The site on this bacterial Crp/Fnr family transcriptional regulator posed a mixed chemical problem. A binder had to cover an N-terminal loop, a helix bearing both leucines and charged residues, and neighboring strands and loops rich in polar groups, whose burial is costly unless new partners replace water. All structures and effects on binding described here were computed, and none was tested experimentally.

Target sequence: MAQGAFSKGQTPEDLKIDLLKKTHLFEDLSPQELREVAKYIQVRNYMKGEYIFFEEEAEPGIFILVEGLVKLIKETSDGRSIIVRLVFPGEVFGWIEWGKSVPKFKYTAMAALPSTILYISNKYFINLAIKYPAIAIKLTCDATHNLLQTYEVLKSIASGKVEERIAKLLLELAEKAGEKKDGRIIIRLPLTRQDIAEMTGTTVETTIRVMSKWKKQGIINTERGYIEIIDKKALEKLVV

Starting nanobody (VHH): EVQLVESGGGLVQAGGSLRLSCVASGIKYTFGTRAWYRQPPGNERDWVATIRFRGTDYADSVKGRFTVSRDNAKNTLYLQMNSLEPEDTATYYCWDLHNEIWGQGTLVTVSS

Computed backbone of the complex, before any changes:
């Protein structure tokens, strides 16, 4: 079908540009500059449990989550999985190589919910970032923020206090994805006890024990498909 | 092969109703952004309605009269058109944002 003129309402390009507005990566660009970026953007959809890319695969680029949830995963040499980050709508992930090396992904990405993702290849992203330096600045800000969050996780692991690590995780999930209801916070994420263990560097058995303890104490409630924070202050007291 | 096939068009009297269907084949996901457009005879293509992951939007000219919906099990997009007016006469097209493809169109003629 030829790209005919559109006289009324949203063009197909406008629909794509609306998705670009869901991230801060391009927020300093004019409408005209956004139309330029849109030319290089692919819209991709992933089913729950579908892999987006694997660690060490070629073909890296920038991914932007528009809707859904993504897990970023690394495997240890003994075959265990570690969830290094959850990606929420609006957030950027993926890998860019600015030098001459062959670019490869440094972690595996998997859709934890049905997800819509914007993709731009390493080649096109570098060209756009050179043309529109604000994009590179925003990506650097995101990378710095993620680095600082990684320092906090490292501090938490070094403390050796599993309850503190799980409490911190629940508080972070509450901030990013929590829904306030009647003085409580409901986290509707498809996270298993195994996932929480992988995110906090502990065993599934320990995770179950800690969360069951907090449920008995009235600090949290758990049901299939969500975690409810009843006494946020109790969790906050565990985090130093 | 990925394609969209519209159906359900035809001749209807003003004030009548019609339901259009757009069946997607070769597309495994059902939750992406899809839209209806229409092209009146001799005119440019106009936006009608969009269905997104969350929510729907409508052109002002059809708001309250048209409803976009989808059936995930059948991977089918629908446009329920009520209170049709002669100005609604057009070829109606389905668009899939992810694959950036159009259907072939289905003609709706509204007679006075």
């Amino acid at each position: 079908m030829a790209q005919g003129a559109f006289s009324k309402g949203q063009t197909p390009e406008d629909l794509k540009i609306d998705l670009l507005k869901k991230t801060h990566l391009f927020e300093d660009l004019s409408p005209q500059e956004l139309r330029e970026v849109a030319k290089y953007i692919q819209v991709r959809n992933y089913m729950k449990g579908e892999y987006i890319f694997f660690e060490e695969e070629a073909e890296p680029g920038i991914f932007i989550l528009v809707e859904g949830l993504v897990k970023l995963i690394k495997e240890t040499s003994d075959g265990r999985s570690i969830i290094v980050r959850l990606v929420f709508p609006g957030e950027v992930f993926g890998w860019i190589e600015w030098g001459k090396s062959v670019p490869k992904f440094k972690y595996t990405a998997m859709a934890a919910l049905p997800s819509t993702i914007l993709y731009i290849s390493n080649k096109y992203f570098i060209n756009l970032a050179i043309k529109y330096p604000a994009i590179a600045i925003k990506l650097t800000c995101d990378a710095t923020h993620n680095l600082l969050q990684t320092y906090e996780v490292l501090k938490s692991i070094a403390s050796g206090k599993v309850e503190e690590r799980i409490a911190k995780l629940l508080l972070e999930l509450a901030e990013k994805a929590g829904e306030k209801k009647d003085g409580r916070i409901i986290i509707r994420l498809p996270l298993t006890r195994q996932d929480i263990a992988e995110m906090t560097g502990t065993t599934v058995e320990t995770t179950i024990r800690v969360m069951s303890k907090w449920k008995k104490q009235g600090i949290i409630n758990t049901e299939r498909g969500y975690i409810e924070i009843i006494d946020k202050k109790a969790l906050e007291k565990l985090v130093v | 092969e990925v394609q969209l096939v519209e159906s359900g068009g035809g001749l209807v009297q003003a004030g009548g109703s019609l339901r259009l269907s757009c069946v997607a084949s070769g597309i495994k996901y059902t939750f992406g952004t899809r839209a209806w457009y229409r092209q009146p005879p001799g005119n440019e293509r106009d936006w009608v309605a969009t269905i997104r992951f969350r929510g729907t939007d409508y052109a002002d000219s059809v708001k309250g009269r048209f409803t976009v919906s989808r059936d995930n099990a059948k991977n089918t997009l629908y446009l329920q058109m009520n209170s049709l007016e002669p100005e609604d006469t057009a070829t109606y097209y389905c668009w899939d944002l992810h694959n950036e493809i159009w259907g072939q169109g289905t003609l709706v003629t509204v007679s006075s």

Residues were numbered sequentially along each chain, without an antibody numbering scheme. Each design was compared with the baseline, the best sequence up to that point, which was initially the starting nanobody.

K28L/Y29F, in CDR1, appeared severely detrimental to predicted binding. Binder Lys28 had formed a salt bridge with target Glu50, and Tyr29 had rested against target Asn45. The replacements removed a charge and a hydroxyl beside these polar residues, but no reliable pose emerged, and their effects could not be separated. Both were discarded.

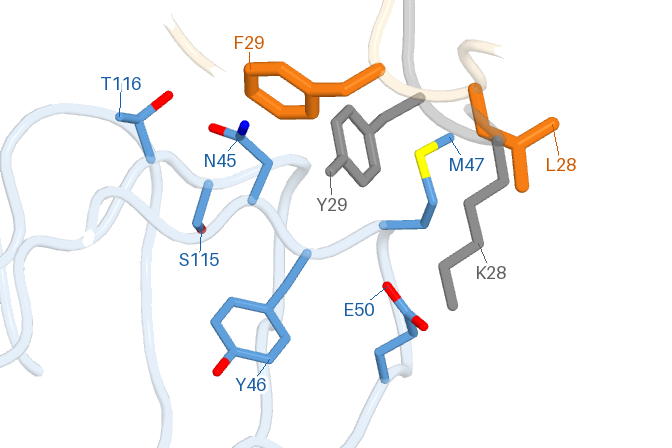
K28L/Y29F near target Asn45, Met47 and Glu50, with old side chains in gray, new ones in orange and target residues in blue. The close-ups each come from a single predicted structure, whose polar contacts are dashed; some don't hold up in repeat predictions, and the text doesn't count them.

Introduced into CDR3, H98E was a predicted improvement and entered the baseline. His98 had hydrogen-bonded to the backbone of target Val43 and Asn45 and lain against Val43 and Arg44. Glu98 kept the backbone bond to Asn45, packed against Arg44 and Asn45, and added a bond to the Asn45 side chain. A flexible carboxylate plausibly suited this amide and the positive charge nearby, although no salt bridge was seen.

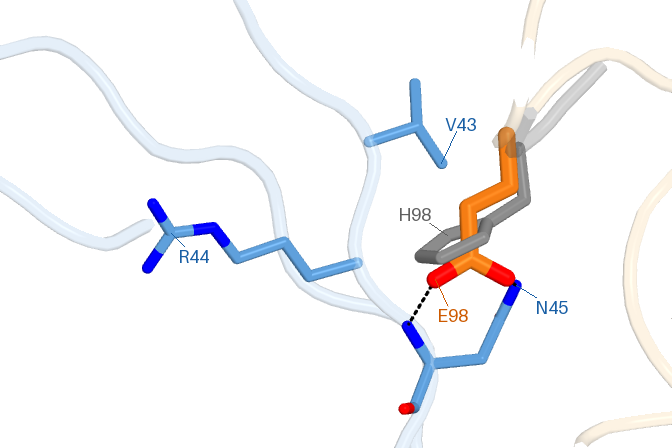
H98E beside target Val43, Arg44 and Asn45.

The modeled outcome of K28Y for engagement of the target was a loss, and lysine was retained. Tyr28 gave up the salt bridge with target Glu50 and leaned on Met47 instead, while binder Tyr37 gained packing against target Gln10. A bulky, largely nonpolar ring may have been a poor match for this partly charged patch.

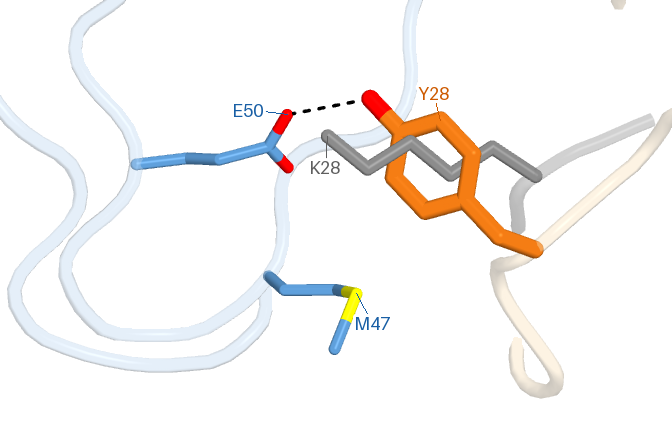
K28Y with target Met47 and Glu50.

Y29P appeared beneficial to predicted binding and was carried forward. In the baseline, Tyr29 had spread across target Asn45, Tyr46, Met47 and Glu50, hydrogen-bonding to the last, whereas Pro29 only grazed Met47. The contacts therefore did not explain the gain. Proline restricts the backbone and might have favored a useful CDR1 conformation.

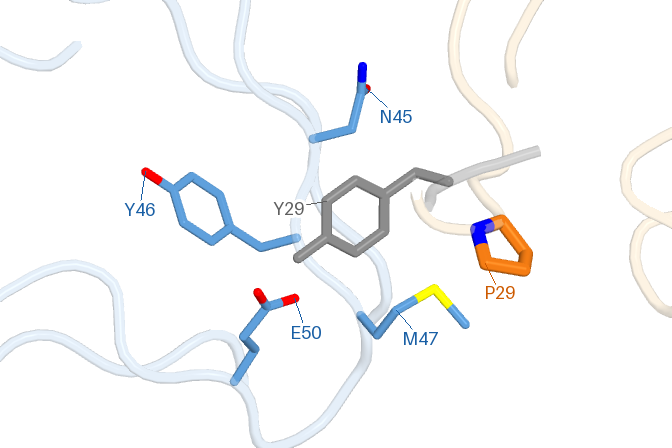
Y29P alongside target Asn45, Tyr46, Met47 and Glu50.

Placed in CDR1, G32R was a major predicted setback and was rejected. Gly32 had scarcely reached target Asn45, and Arg32 packed against it. The added contact suggested crowding more than a good fit, though the loop may also have needed the backbone freedom of glycine.

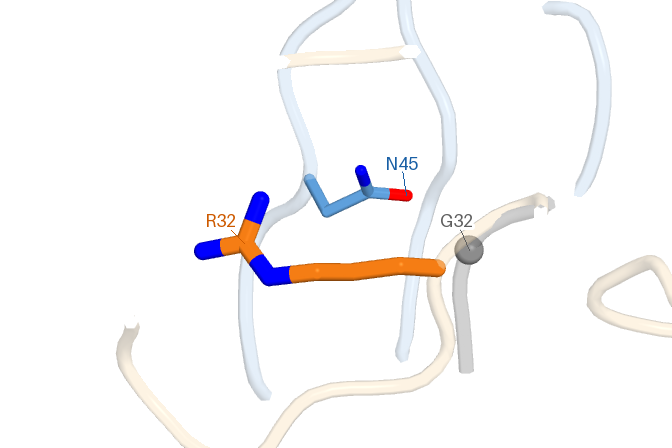
G32R next to target Asn45.

The computed outcome of L97E/E98S, in CDR3, was a large loss, leaving the baseline unchanged. Leu97 had nestled against Leu15, Lys16 and Leu19 of the target helix, and Glu98 had bonded to Asn45. The variant could not be placed with confidence. A charge facing leucines and a shortened reach toward Asn45 were both plausible causes.

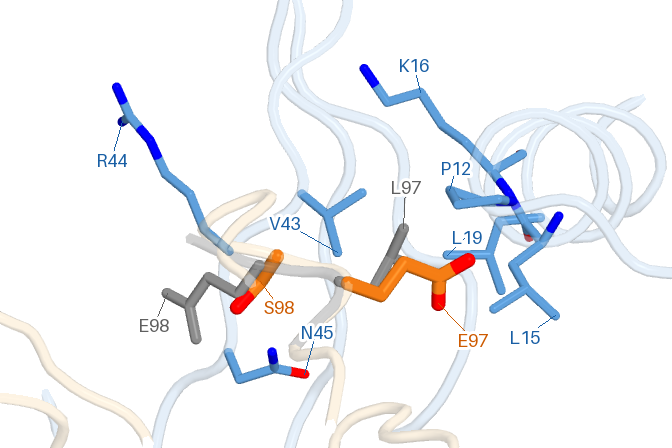
L97E/E98S superimposed on the baseline pose, with target Leu15, Lys16, Leu19, Arg44 and Asn45.

K28T/T30N appeared inconsequential for predicted binding and was not adopted. Lys28 had engaged target Glu50 and the Asn45 backbone, whereas Thr28 made no persistent contact. Asn30 lay against Asn45 as Thr30 had, and binder Glu98 lost its packing and backbone bond there. The salt bridge thus seemed dispensable, at least in this pairing, which pointed to bulk or hydrophobicity as the earlier difficulty at position 28.

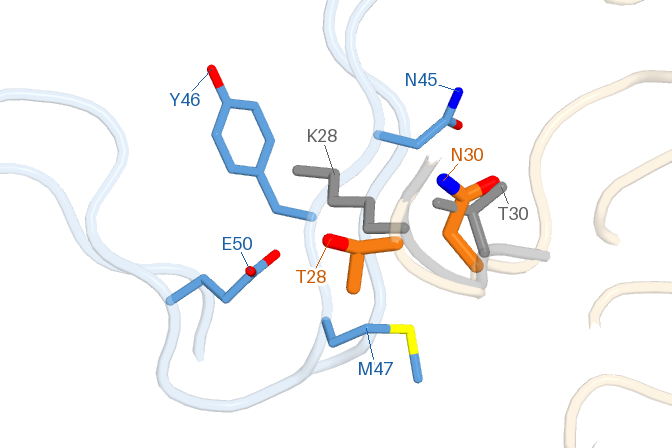
K28T/T30N near target Asn45, Met47 and Glu50.

In CDR2, R54S was a neutral change for modeled binding, and arginine stayed. Packing and a salt bridge with target Glu67 gave way to a hydrogen bond from Ser54. Binder Thr50 gained a bond to target Gln10, while binder Arg52 came near the like charge of target Lys22. A small polar partner apparently sufficed for Glu67.

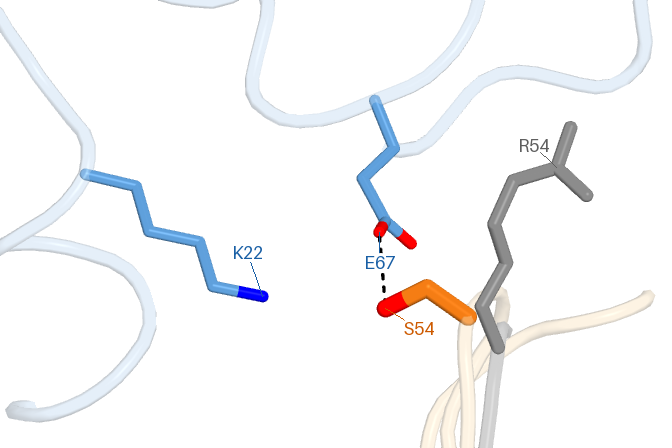
R54S with target Lys22 and Glu67.

The predicted outcome of L97W/E98L was a large loss, and the pair was dropped. No dependable pose remained in place of the helix packing of Leu97 and the Asn45 bonds of Glu98. Tryptophan may have been too large for the space beside target Leu19, and a leucine side chain cannot form hydrogen bonds, but neither replacement was examined alone.

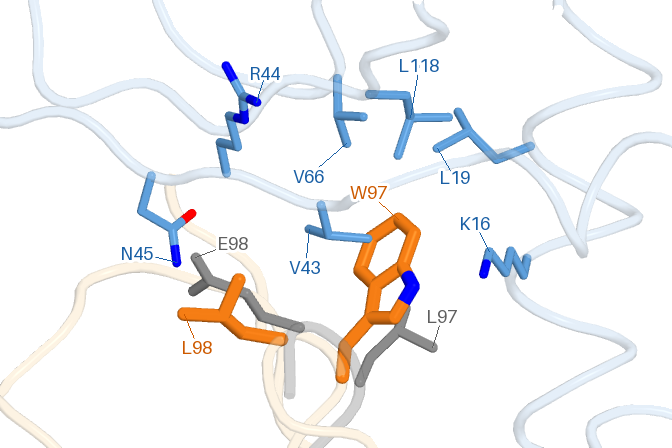
L97W/E98L among target Lys16, Leu19, Val43, Arg44 and Asn45.

F31Y/F53Q appeared beneficial to predicted binding, and both replacements joined the baseline. In CDR1, Tyr31 kept the phenylalanine's contact with target Pro114 and also reached Met47. In CDR2, Gln53 preserved packing on target Glu67 and Pro114 and added a hydrogen bond to the Pro114 backbone. Greater polarity probably suited this surface, though neither replacement could be credited individually. The gain came despite binder Arg52 approaching target Lys22 and Glu98 losing its packing on Asn45.

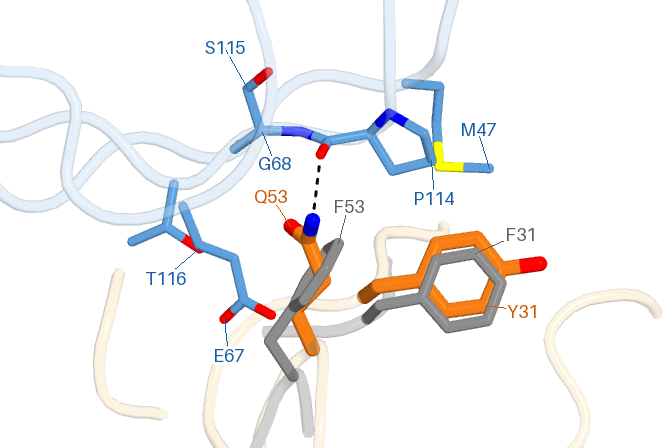
F31Y/F53Q around target Met47, Glu67 and Pro114.

Introduced into this binder, G32Q was a severe predicted setback and was discarded. Gln32 pressed against target Asn45, which glycine had only brushed. Binder Lys28 lost its bond to the Asn45 backbone, and Thr30 took over from Tyr31 against target Met47. A new bond from Gln53 to target Thr116 did not compensate, and the shifts suggested that CDR1 had been displaced.

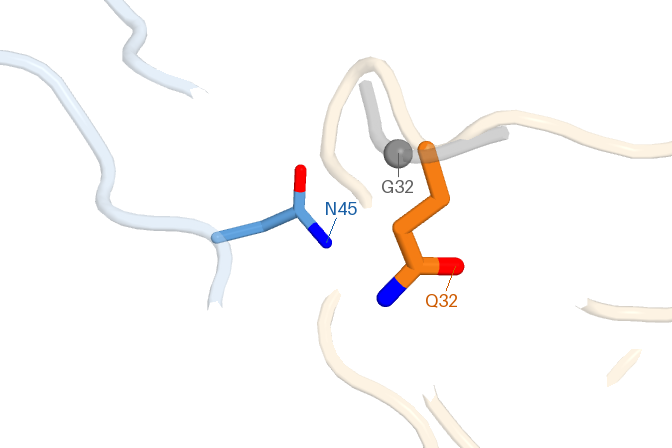
G32Q beside target Asn45.

The modeled outcome of R52Y, in CDR2, was essentially no change, so Arg52 remained. Tyrosine removed the like-charge pairing with target Lys22 but made only glancing contact with Gln10, Leu15 and Asp18. Elsewhere, binder Thr30 reached target Met47 and Gln53 bonded to Thr116. Position 52 seemed to contribute little in either form.

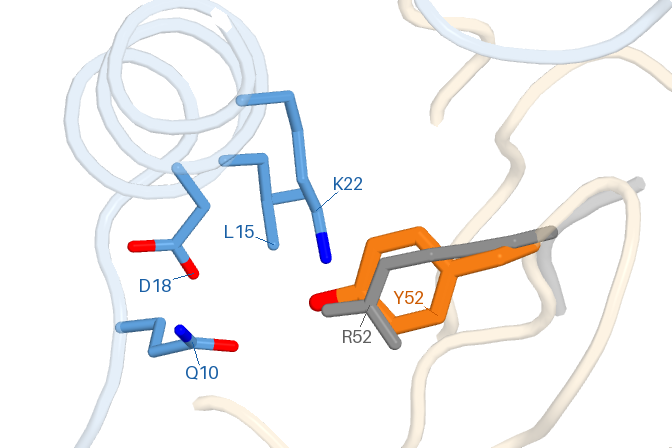
R52Y with target Gln10, Leu15, Asp18 and Lys22.

G32L appeared strongly detrimental to predicted binding and was rejected. Leu32 packed on target Asn45, and binder Tyr31 lost Met47, while Gln53 exchanged its packing on target Pro114 for bonds to Thr116. Charged, polar and nonpolar replacements had now fared alike, implicating space or backbone geometry at position 32.

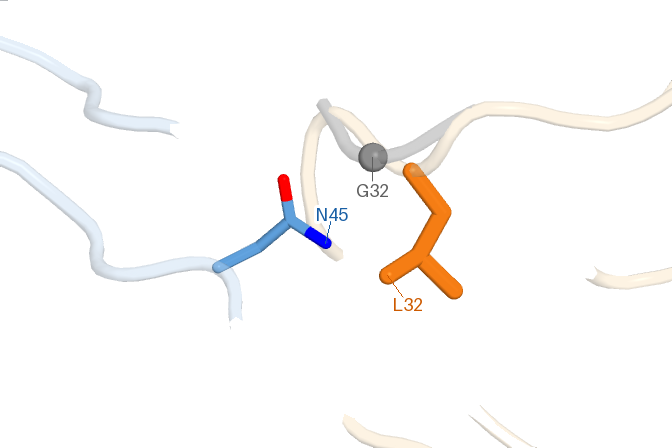
G32L next to target Asn45.

Introduced together, T30V/Q53Y was a predicted setback and was not kept. Val30 contacted target Asn45 as threonine had, and Tyr53 still covered Glu67 and Pro114 but lacked the bond to the Pro114 backbone. Binder Tyr31 also lost Met47, although Arg52 moved clear of target Lys22. The missing hydrogen bond offered a reasonable explanation, but a cost from Val30 could not be excluded.

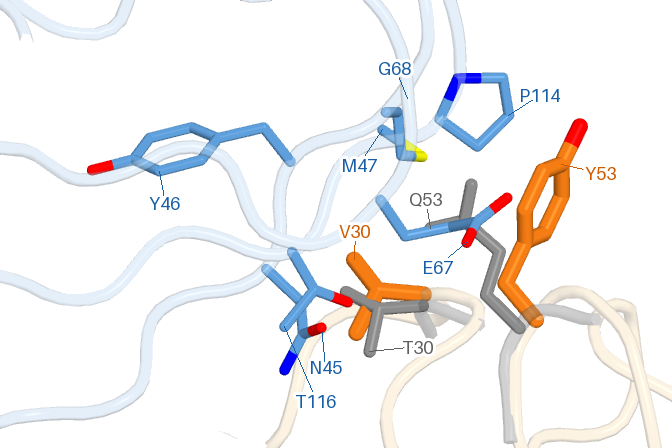
T30V/Q53Y near target Asn45, Met47, Glu67 and Pro114.

The best design overall carried Y29P/F31Y/F53Q/H98E. Its predicted binding was far better than that of the starting nanobody, and its interface was modeled with confidence.

Final sequence: EVQLVESGGGLVQAGGSLRLSCVASGIKPTYGTRAWYRQPPGNERDWVATIRQRGTDYADSVKGRFTVSRDNAKNTLYLQMNSLEPEDTATYYCWDLENEIWGQGTLVTVSS

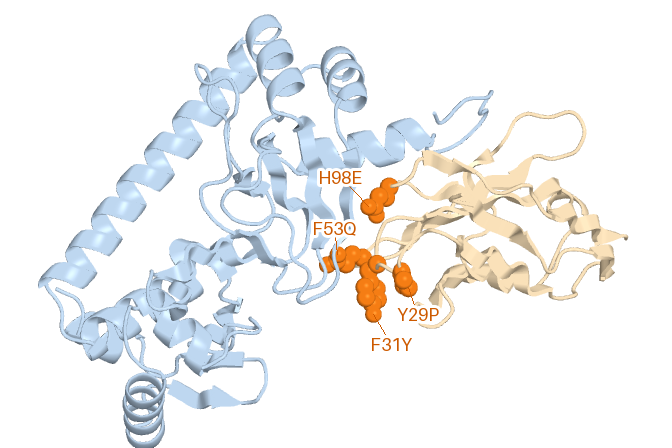
The whole final complex, with the target in pale blue, the binder in pale orange and side chains differing from the start as orange spheres.

Taken together, the predictions favored a binder with nonpolar packing on the target helix and hydrogen-bonding groups along the strands and adjoining loops. Framework residues, never varied, held the N-terminal region: Tyr37, Trp95 and Trp102 gathered around target Pro12, and binder residues 44 to 47 ran along target Ala5 to Gln10. In CDR3, the preferred arrangement was a medium-sized aliphatic residue, Leu97, against target Leu15 and Leu19, with Glu98 bonding to Asn45 and Glu100 paired with Lys16. The models also favored proline at binder position 29, and Tyr31 together with Gln53 around target Pro114. Positions 52 and 54 tolerated the uncharged replacements tried, and positions 28 and 30 accepted a small polar pair. The predictions argued against large hydrophobic residues at 28, valine at 30 combined with tyrosine at 53, replacing Leu97 and Glu98 together, and giving up glycine at 32, where extra contact with target Asn45 consistently accompanied much poorer modeled binding.